# Mutations in a minibinder against hydroxymyristoyl-ACP dehydratase

A tryptophan, set in a short helix just ahead of a histidine-bearing loop, was the largest side chain in the site studied here. The target was hydroxymyristoyl-ACP dehydratase from Aeromonadaceae, and the binder was a 63-residue miniprotein. Nothing was measured experimentally: all structures and effects on binding were computational predictions.

Target sequence: MDSSLLPALLARQATSDCVQLLLHLNADLPWFAGHFPGAPLLPGVAQLQLAIHFARAENLLAGEFQGMDQLKFQHPLRPDDRCWLVLCAHGYGQLRFEYRLGSAEDIEALPIASSGRVKLS

Starting binder: MIEFKNFSDEMRKVKYIIYRKKTGEDITEKEFYEKAEKKYHELAPYFAGIGDDELDVSLSEIN

In silico complex, binder last:
């Protein structure tokens, strides 16, 4: 993926099967251009593509991409927002992601902006 | 501006599935990618709202 499409990574935490990544969504990310004028938002497809990218970088993906489900987009992610990307591998070739609004270290107290499941073979 | 080349392989496959579902066009993945690389702005309306709503996509649905 072109590195110009990547947000800044500010912090990283890991447990045995999850990784949490603090992201700064730079206002100049190309994802915001044209989506939408006057109210820029990070597209859902960008959230998916970024989740898969970081999961690969963290070696949390085993197998080939087979699809996705249980996708929910509940709150917008805006230019210059900070969010935690939470990536959890489930031992049957599945990855769950959540985007949590804010930068507080008590991630579970933060509101969920979006979530989903990536299916692998 | 985001162009088709900026999407990952996974997201390109997702867009192919959505395009097939919305248009019913009998088009192969290769033909779709060639079309999208040349004319993505003409195809973009088929993808409006995708990722803003709950969406399930399975690659096993494509032949």
């Amino acid at each position: 993926m072109d590195s110009s499409l990547l947000p800044a990574l500010l912090a990283r935490q890991a447990t045995s099967d999850c990784v949490q990544l603090l992201l700064h969504l730079n206002a100049d990310l190309p994802w915001f251009a044209g989506h939408f004028p006057g109210a820029p938002l990070l597209p859902g497809v960008a959230q998916l593509q970024l989740a898969i990218h970081f999961a690969r970088a963290e070696n949390l993906l085993a197998g080939e991409f087979q699809g996705m489900d249980q996708l929910k987009f509940q709150h917008p992610l805006r230019p210059d927002d900070r969010c935690w990307l939470v990536l959890c591998a489930h031992g049957y070739g599945q990855l769950r992601f959540e985007y949590r609004l804010g930068s507080a270290e008590d991630i579970e107290a933060l509101p969920i902006a979006s979530s989903g499941r990536v299916k692998l073979s | 501006m985001i162009e088709f080349k900026n999407f990952s392989d996974e997201m390109r496959k997702v867009k192919y599935i959505i395009y097939r579902k919305k248009t019913g066009e009998d088009i192969t993945e290769k033909e779709f990618y060639e079309k999208a690389e040349k004319k993505y702005h003409e195809l973009a309306p088929y993808f409006a709202g995708i990722g803003d709503d709950e969406l399930d996509v399975s690659l096993s649905e494509i032949n």

In the starting model, binder I2 and F7 lay against that tryptophan, target W31, while the backbone of binder N6 and S8 hydrogen-bonded to target Q49. The binder's first helix presented E10, M11 and V14 to target L48, Q49, R56 and F65. Binder residues 55 to 59 ran along a target strand, pairing with the backbone of Q66 and M68.

All mutations were in the binder. Each mutant was built from and compared with the incumbent, the best design at that point.

## E10G and L55D

Together, E10G and L55D were predicted to impair binding. Binder E10, in the first helix, had formed a salt bridge with target R56 and touched F65, while binder L55, in the strand, had rested on target L71. The mutant could not be placed reliably. Glycine tends to loosen helices and aspartate suits greasy surfaces poorly, so either could have been responsible.

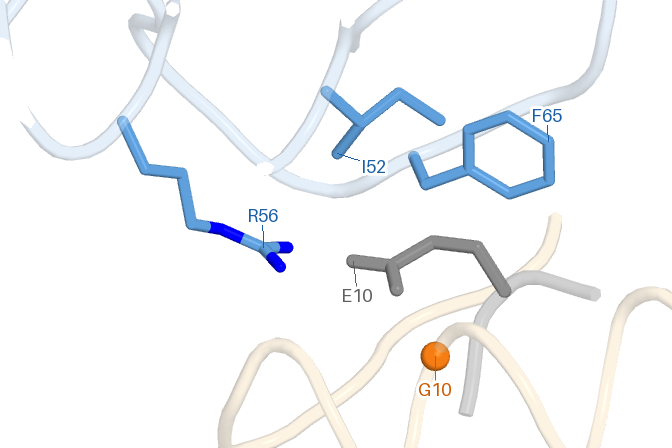
E10G laid onto the earlier pose near target I52, R56 and F65, with the old side chain gray, the new residue orange and target residues blue. Dashes in these pictures mark polar contacts in a single prediction; the discussion ignores those that don't recur across predictions.

## F7S and L59M

The mutant carrying F7S and L59M underperformed in silico. Binder loop residue F7 had leaned on target W31, and binder L59 had covered target F65 and Q66. No dependable pose emerged. Exchanging an aromatic ring for a small polar group was the more drastic change, but its effect was not separated from that of L59M.

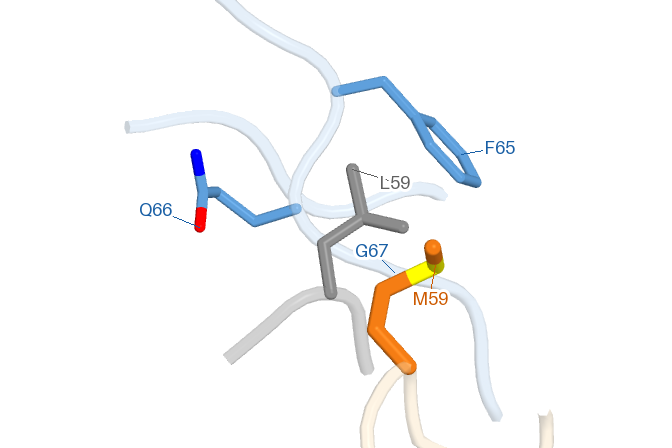
L59M beside target F65, Q66 and G67.

## M11E and D52E

With M11E and D52E, the modelled interaction got weaker. Binder M11 had reached from the first helix to target L48 and Q49, whereas binder loop residue D52 had only grazed target F73. The mutant's placement was uncertain. A carboxylate beside a leucine was a plausible liability, although D52E may also have mattered.

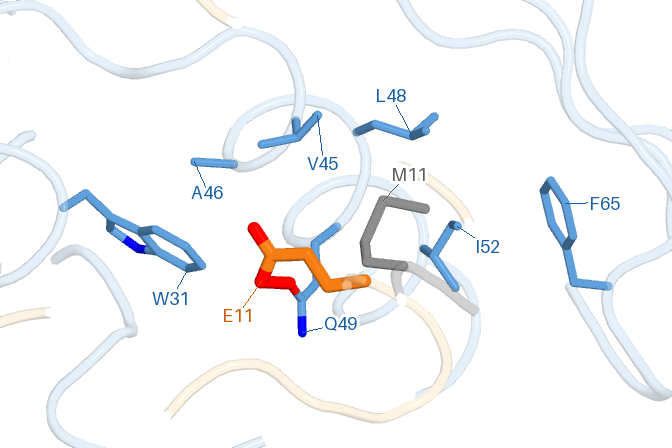
M11E among target V45, L48, Q49, I52 and F65.

## N6D

N6D was predicted to improve binding and gave a new incumbent. The binder loop kept its backbone hydrogen bond to target Q49, the aspartate now touched target L5, and binder M11 gained contact with target V45. Aspartate has nearly the shape of asparagine, so it may have preserved the turn while letting it settle closer. No salt bridge appeared to explain a benefit from the charge.

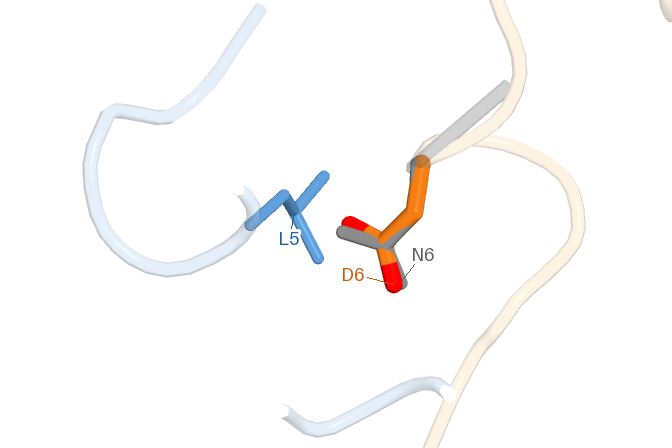
N6D next to target L5.

## M11W

M11W was expected to be a much weaker binder. The binder's methionine had fitted against target V45, L48 and Q49, but with tryptophan no convincing complex was obtained. A rigid double ring probably could not enter a space that suited a slim, flexible chain. Hydrophobicity alone was evidently insufficient here.

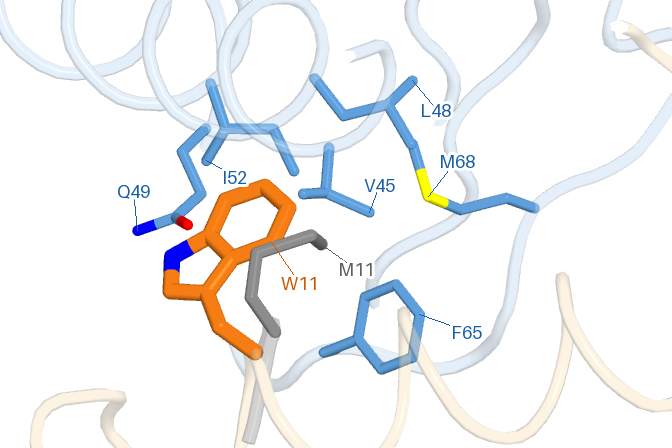
M11W surrounded by target V45, L48, Q49, I52, F65 and M68.

## S8L

S8L was predicted to destabilize the complex severely. Binder S8, in the loop before the first helix, had sat against target Q49 and hydrogen-bonded to it through the backbone. The mutant had no well-defined pose. So close an approach probably left little room for leucine, which also lacked serine's hydroxyl.

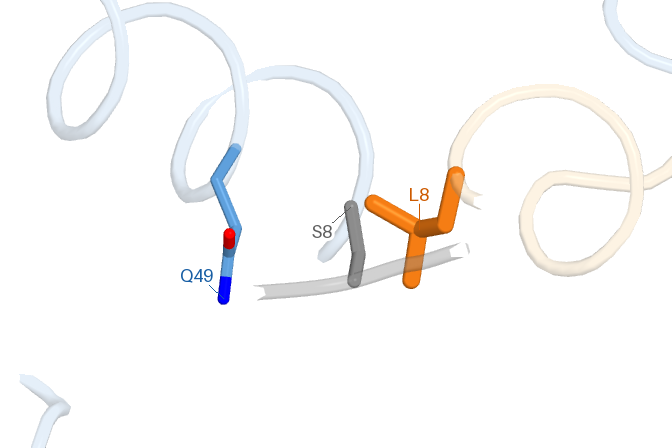
S8L laid onto the earlier pose beside target Q49.

## D6L

The modelled interaction became far weaker with D6L. Binder D6 had touched target L5 and supplied a backbone hydrogen bond to Q49, and without it the binder's position was unresolved. Leucine might have seemed a natural partner for target L5. That asparagine and aspartate both fared better suggested that a short polar residue helped shape this loop.

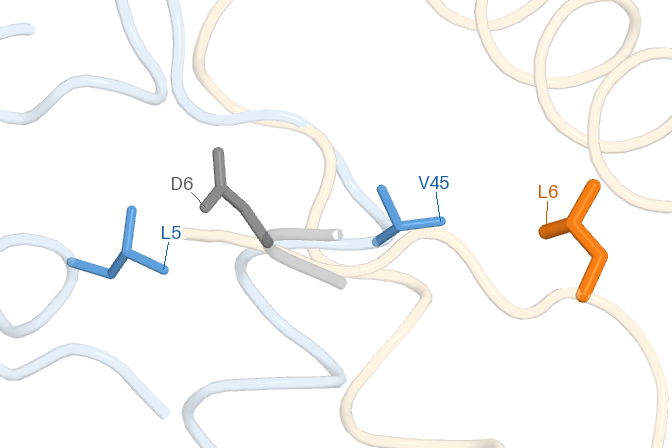
D6L laid onto the earlier pose near target L5 and V45.

## I2L and D56N

Combining I2L with D56N produced a mutant that outperformed the incumbent in silico, and both mutations were carried forward. Binder L2 touched target P30 and W31, as isoleucine had. Binder D56 had lain against target D69; asparagine kept that contact, reached L71 and hydrogen-bonded to the backbone of Q70 and L71. Binder L55 also gained target G44. Removing a negative charge beside target D69 offered a reasonable explanation, though D56N was not tested alone.

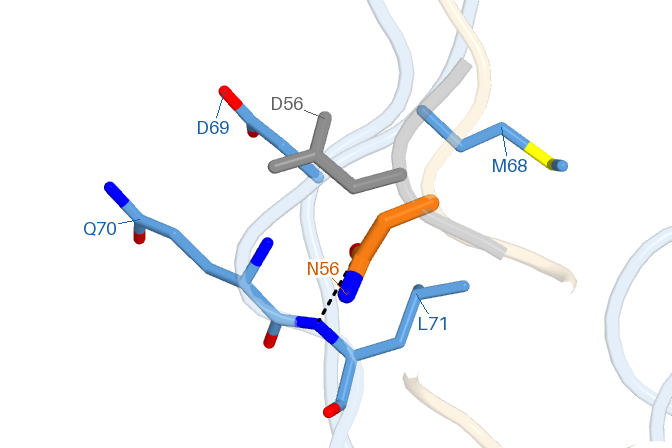
D56N alongside target M68, D69, Q70 and L71.

## S8T and L55K

S8T with L55K was predicted to impair binding greatly. Binder T8 retained serine's contacts with target Q49. Binder L55, however, had nestled against target G44, L48 and F73, whereas lysine merely skimmed target M68 to L71. Binder D52 and N56 both lost hold of target L71, although binder V57 gained contact with M68. The pattern pointed to a charge poorly suited to a nonpolar recess, consistent with the L55D mutant, without clearing S8T.

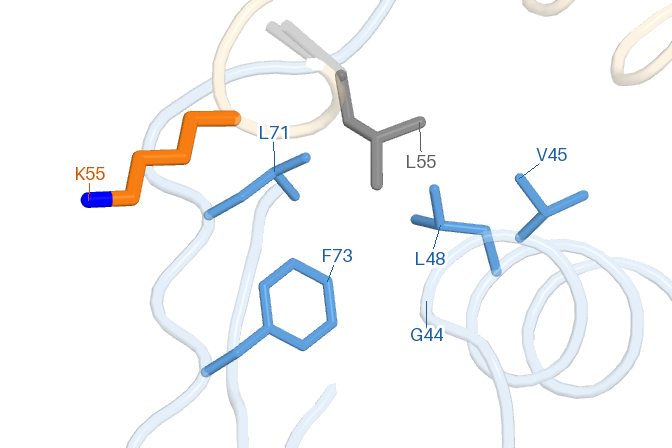
L55K near target G44, V45, L48, L71 and F73.

## K35L

K35L underperformed in silico. Neither lysine nor leucine at this position in the binder's second helix made lasting contact with the target, so the interface did not explain the result.

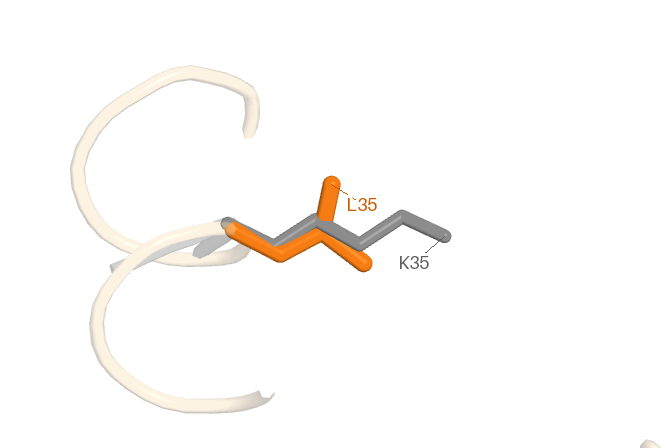
K35L with the old binder laid onto the new pose and no target residue close enough to draw.

## S8L and D52I

A far weaker binder was expected from S8L combined with D52I. In the incumbent, binder S8 adjoined target Q49 and binder D52 touched target L71 and F73. The mutant could not be positioned with confidence. Since S8L alone had been very damaging in an earlier design, little could be concluded about D52I.

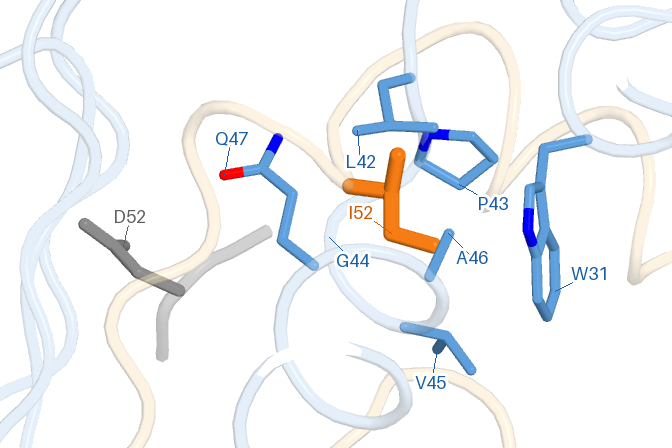
D52I laid onto the earlier pose, with target W31 and L42 to Q47 drawn.

## L2I and E29L

L2I and E29L together were predicted to stabilize the complex substantially, and this mutant became the incumbent. The restored binder I2 touched target H35 as well as P30 and W31. Binder position 29, in the second helix, had no persistent target contact before or after.

The pose also shifted. Binder S8 exchanged its packing against target Q49 for a side-chain hydrogen bond, binder M11 reached target F65, and binder K15 met target V45. Binder E10 and V14 lost target I52 and M68, respectively. Isoleucine's branching may have fitted better, or L29 may have acted through the binder's fold; the two effects could not be separated.

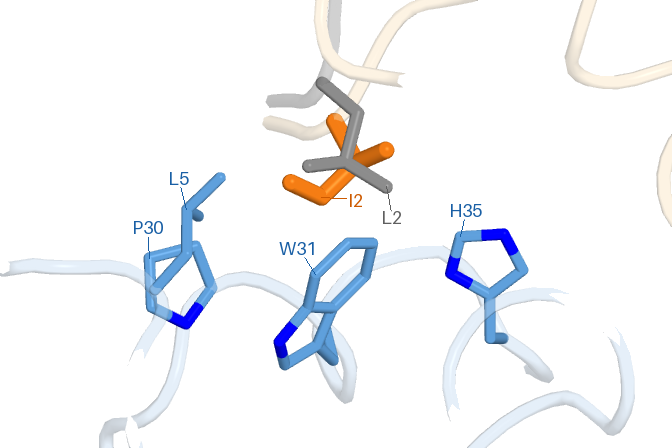
L2I among target L5, P30, W31 and H35.

## K15M

The modelled interaction grew stronger with K15M, which was kept. In the binder's first helix, both lysine and methionine lay against target V45. Methionine offered similar reach without a charge, probably a better match for valine. Elsewhere, binder I2 gained target L5 and binder M11 lost target F65.

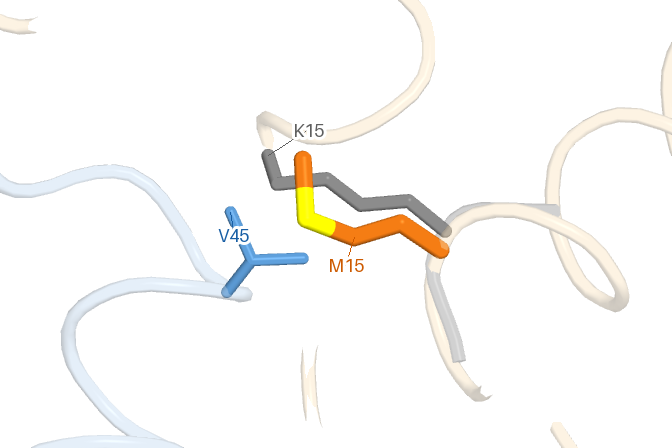
K15M beside target V45.

## F7M

F7M left predicted binding essentially unchanged and was not adopted. Methionine covered target W31 and V45, as the binder's phenylalanine had, although binder S8 lost its side-chain bond to target Q49 and binder A44 left target F36. Taken with the F7S mutant, this suggested that nonpolar bulk mattered more than aromaticity.

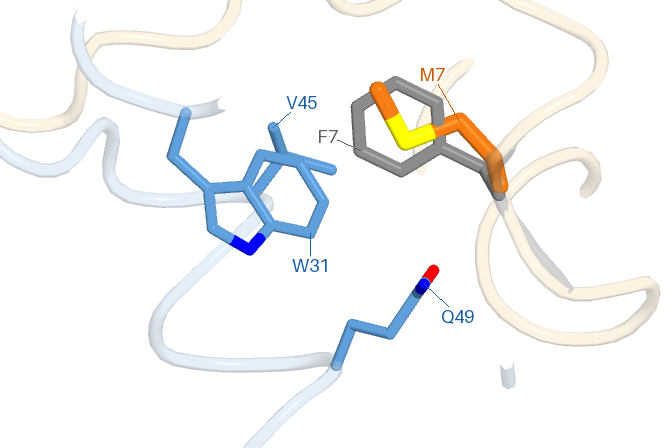
F7M near target W31, V45 and Q49.

## E54G and L59N

The pair E54G and L59N was predicted to destabilize the complex. Binder loop residue E54 had touched target Q70 and formed a salt bridge with K72. Glycine gave up both and made a backbone hydrogen bond with target L71, while binder D52 gained one with F73. Binder N59 still paired with target Q66 but no longer covered F65. The added backbone bonds apparently did not offset the lost side-chain contacts.

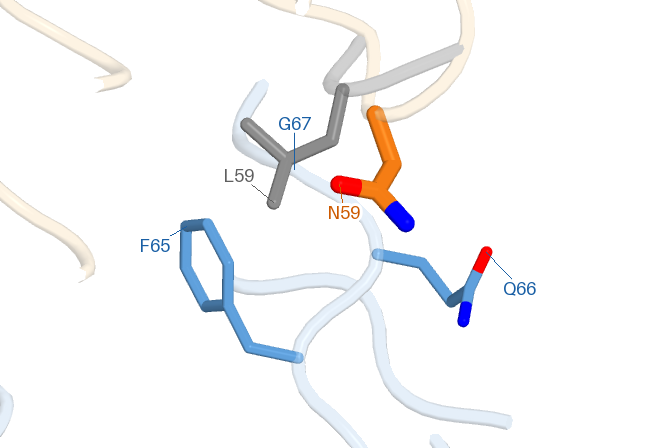
L59N next to target F65, Q66 and G67.

## M1F

M1F performed about as well as the incumbent in silico and was not retained. The binder's terminal methionine had only brushed target A33 and G34. Phenylalanine settled against A33, but binder I2 lost target L5, so any gain at the edge may have been cancelled next door.

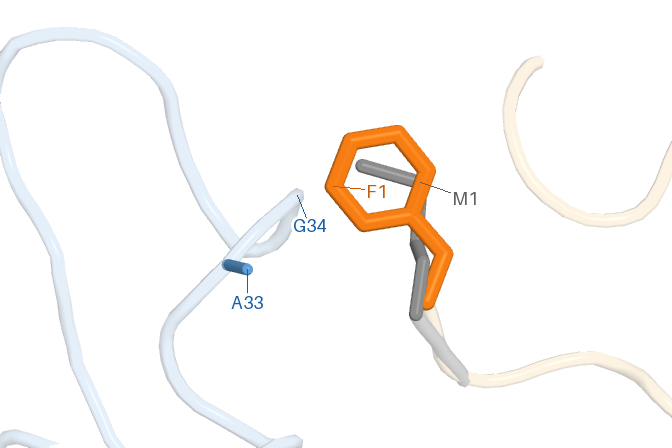
M1F near target A33 and G34.

## V14Q and P45M

V14Q with P45M was expected to bind more weakly. Binder V14, in the first helix, had touched target F65; glutamine kept this contact, reached M68 and hydrogen-bonded to its backbone. In the binder's third helix, P45 had lain against target F36, which methionine hardly reached. Either that loss or the cost of placing an amide among nonpolar groups could have outweighed the new bond.

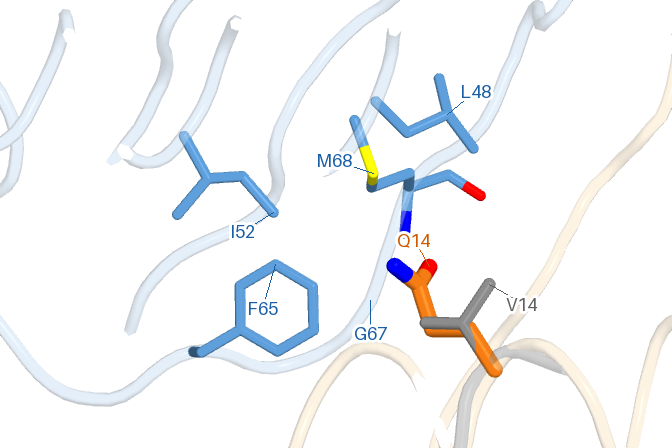
V14Q among target L48, I52, F65, G67 and M68.

## E10R and A48D

The modelled interaction weakened when E10R was combined with A48D. Binder R10 touched target I52 and F65 but put a positive charge near R56, replacing the salt bridge. In the third helix, binder D48 kept alanine's contact with target F36 and its backbone bond with G44, and added a hydrogen bond to H35. However, binder I2 lost target L5 and H35, and binder S8 lost its side-chain bond to Q49. Repulsion and a disturbed fit around target H35 were both possible causes.

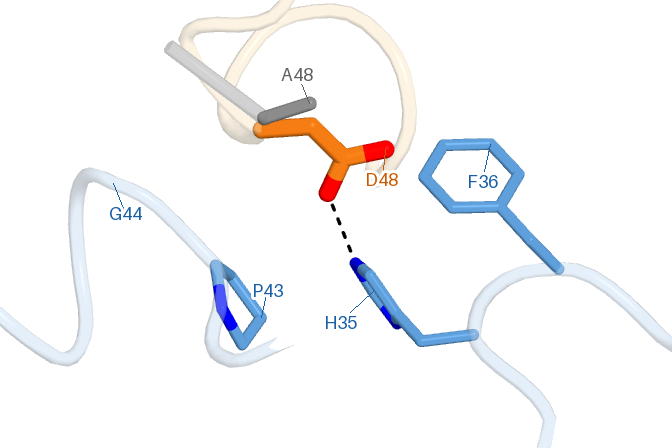
A48D beside target H35, F36, P43 and G44.

## E10K

E10K made no appreciable difference to predicted binding, and the incumbent stood. Lysine still touched target F65 but brought a like charge close to R56. Binder S8 lost its side-chain bond to target Q49, and binder A44 lost target F36. The salt bridge thus appeared dispensable, making charge reversal alone a doubtful explanation for the previous mutant's result.

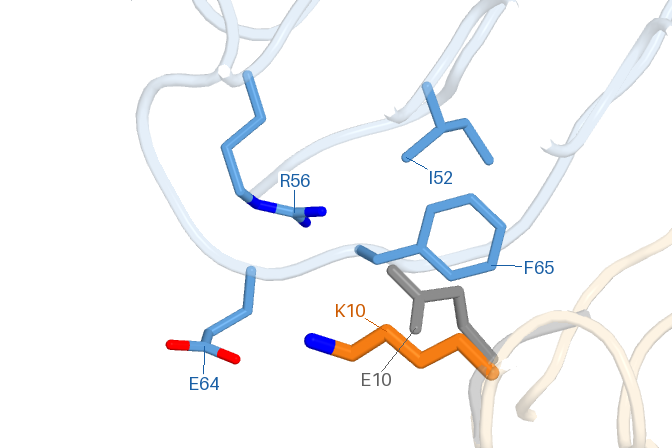
E10K near target I52, R56, E64 and F65.

## The resulting design

The best design overall was the incumbent established by K15M. It differed from the start by N6D, K15M, E29L and D56N, position 2 having returned to isoleucine. It was expected to be a much stronger binder than the starting design, and its interface was modelled with confidence.

Final binder: MIEFKDFSDEMRKVMYIIYRKKTGEDITLKEFYEKAEKKYHELAPYFAGIGDDELNVSLSEIN

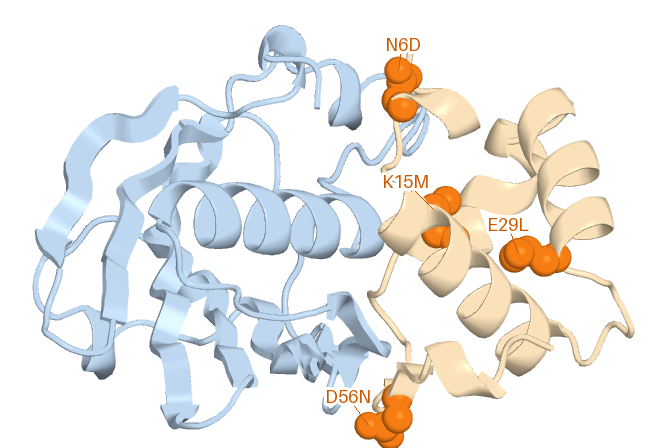
The whole final complex, with the target pale blue, the binder pale orange and side chains that differ from the start as orange spheres.

## What the target wanted from a binder

The predictions favored nonpolar side chains of fitted size around target W31 and V45: isoleucine at binder position 2, phenylalanine or methionine at 7, and methionine at 11 and 15. Near target Q49 they favored small polar residues, with aspartate at binder position 6 and serine at 8.

Along the target strand, the best model combined backbone pairing with leucines at binder positions 55 and 59, a neutral N56 beside target D69, and binder E54 opposite target K72. Binder V14 covered target F65. The binder's third helix added Y40 against target H35, and A44, P45 and A48 against F36, while binder F47 bonded to the backbone of target G44 and V45 and binder I50 met target F73, H75 and P76. These positions were changed only in pairs or not at all, so their individual preferences were less certain.

The clearest things to avoid were leucine at binder position 6 or 8 and tryptophan at 11. Paired mutations also argued against charges at 11 and 55. Binder position 10 tolerated either glutamate or lysine, and extra hydrogen bonds brought no net predicted gain in mutants that gave up nonpolar contacts elsewhere.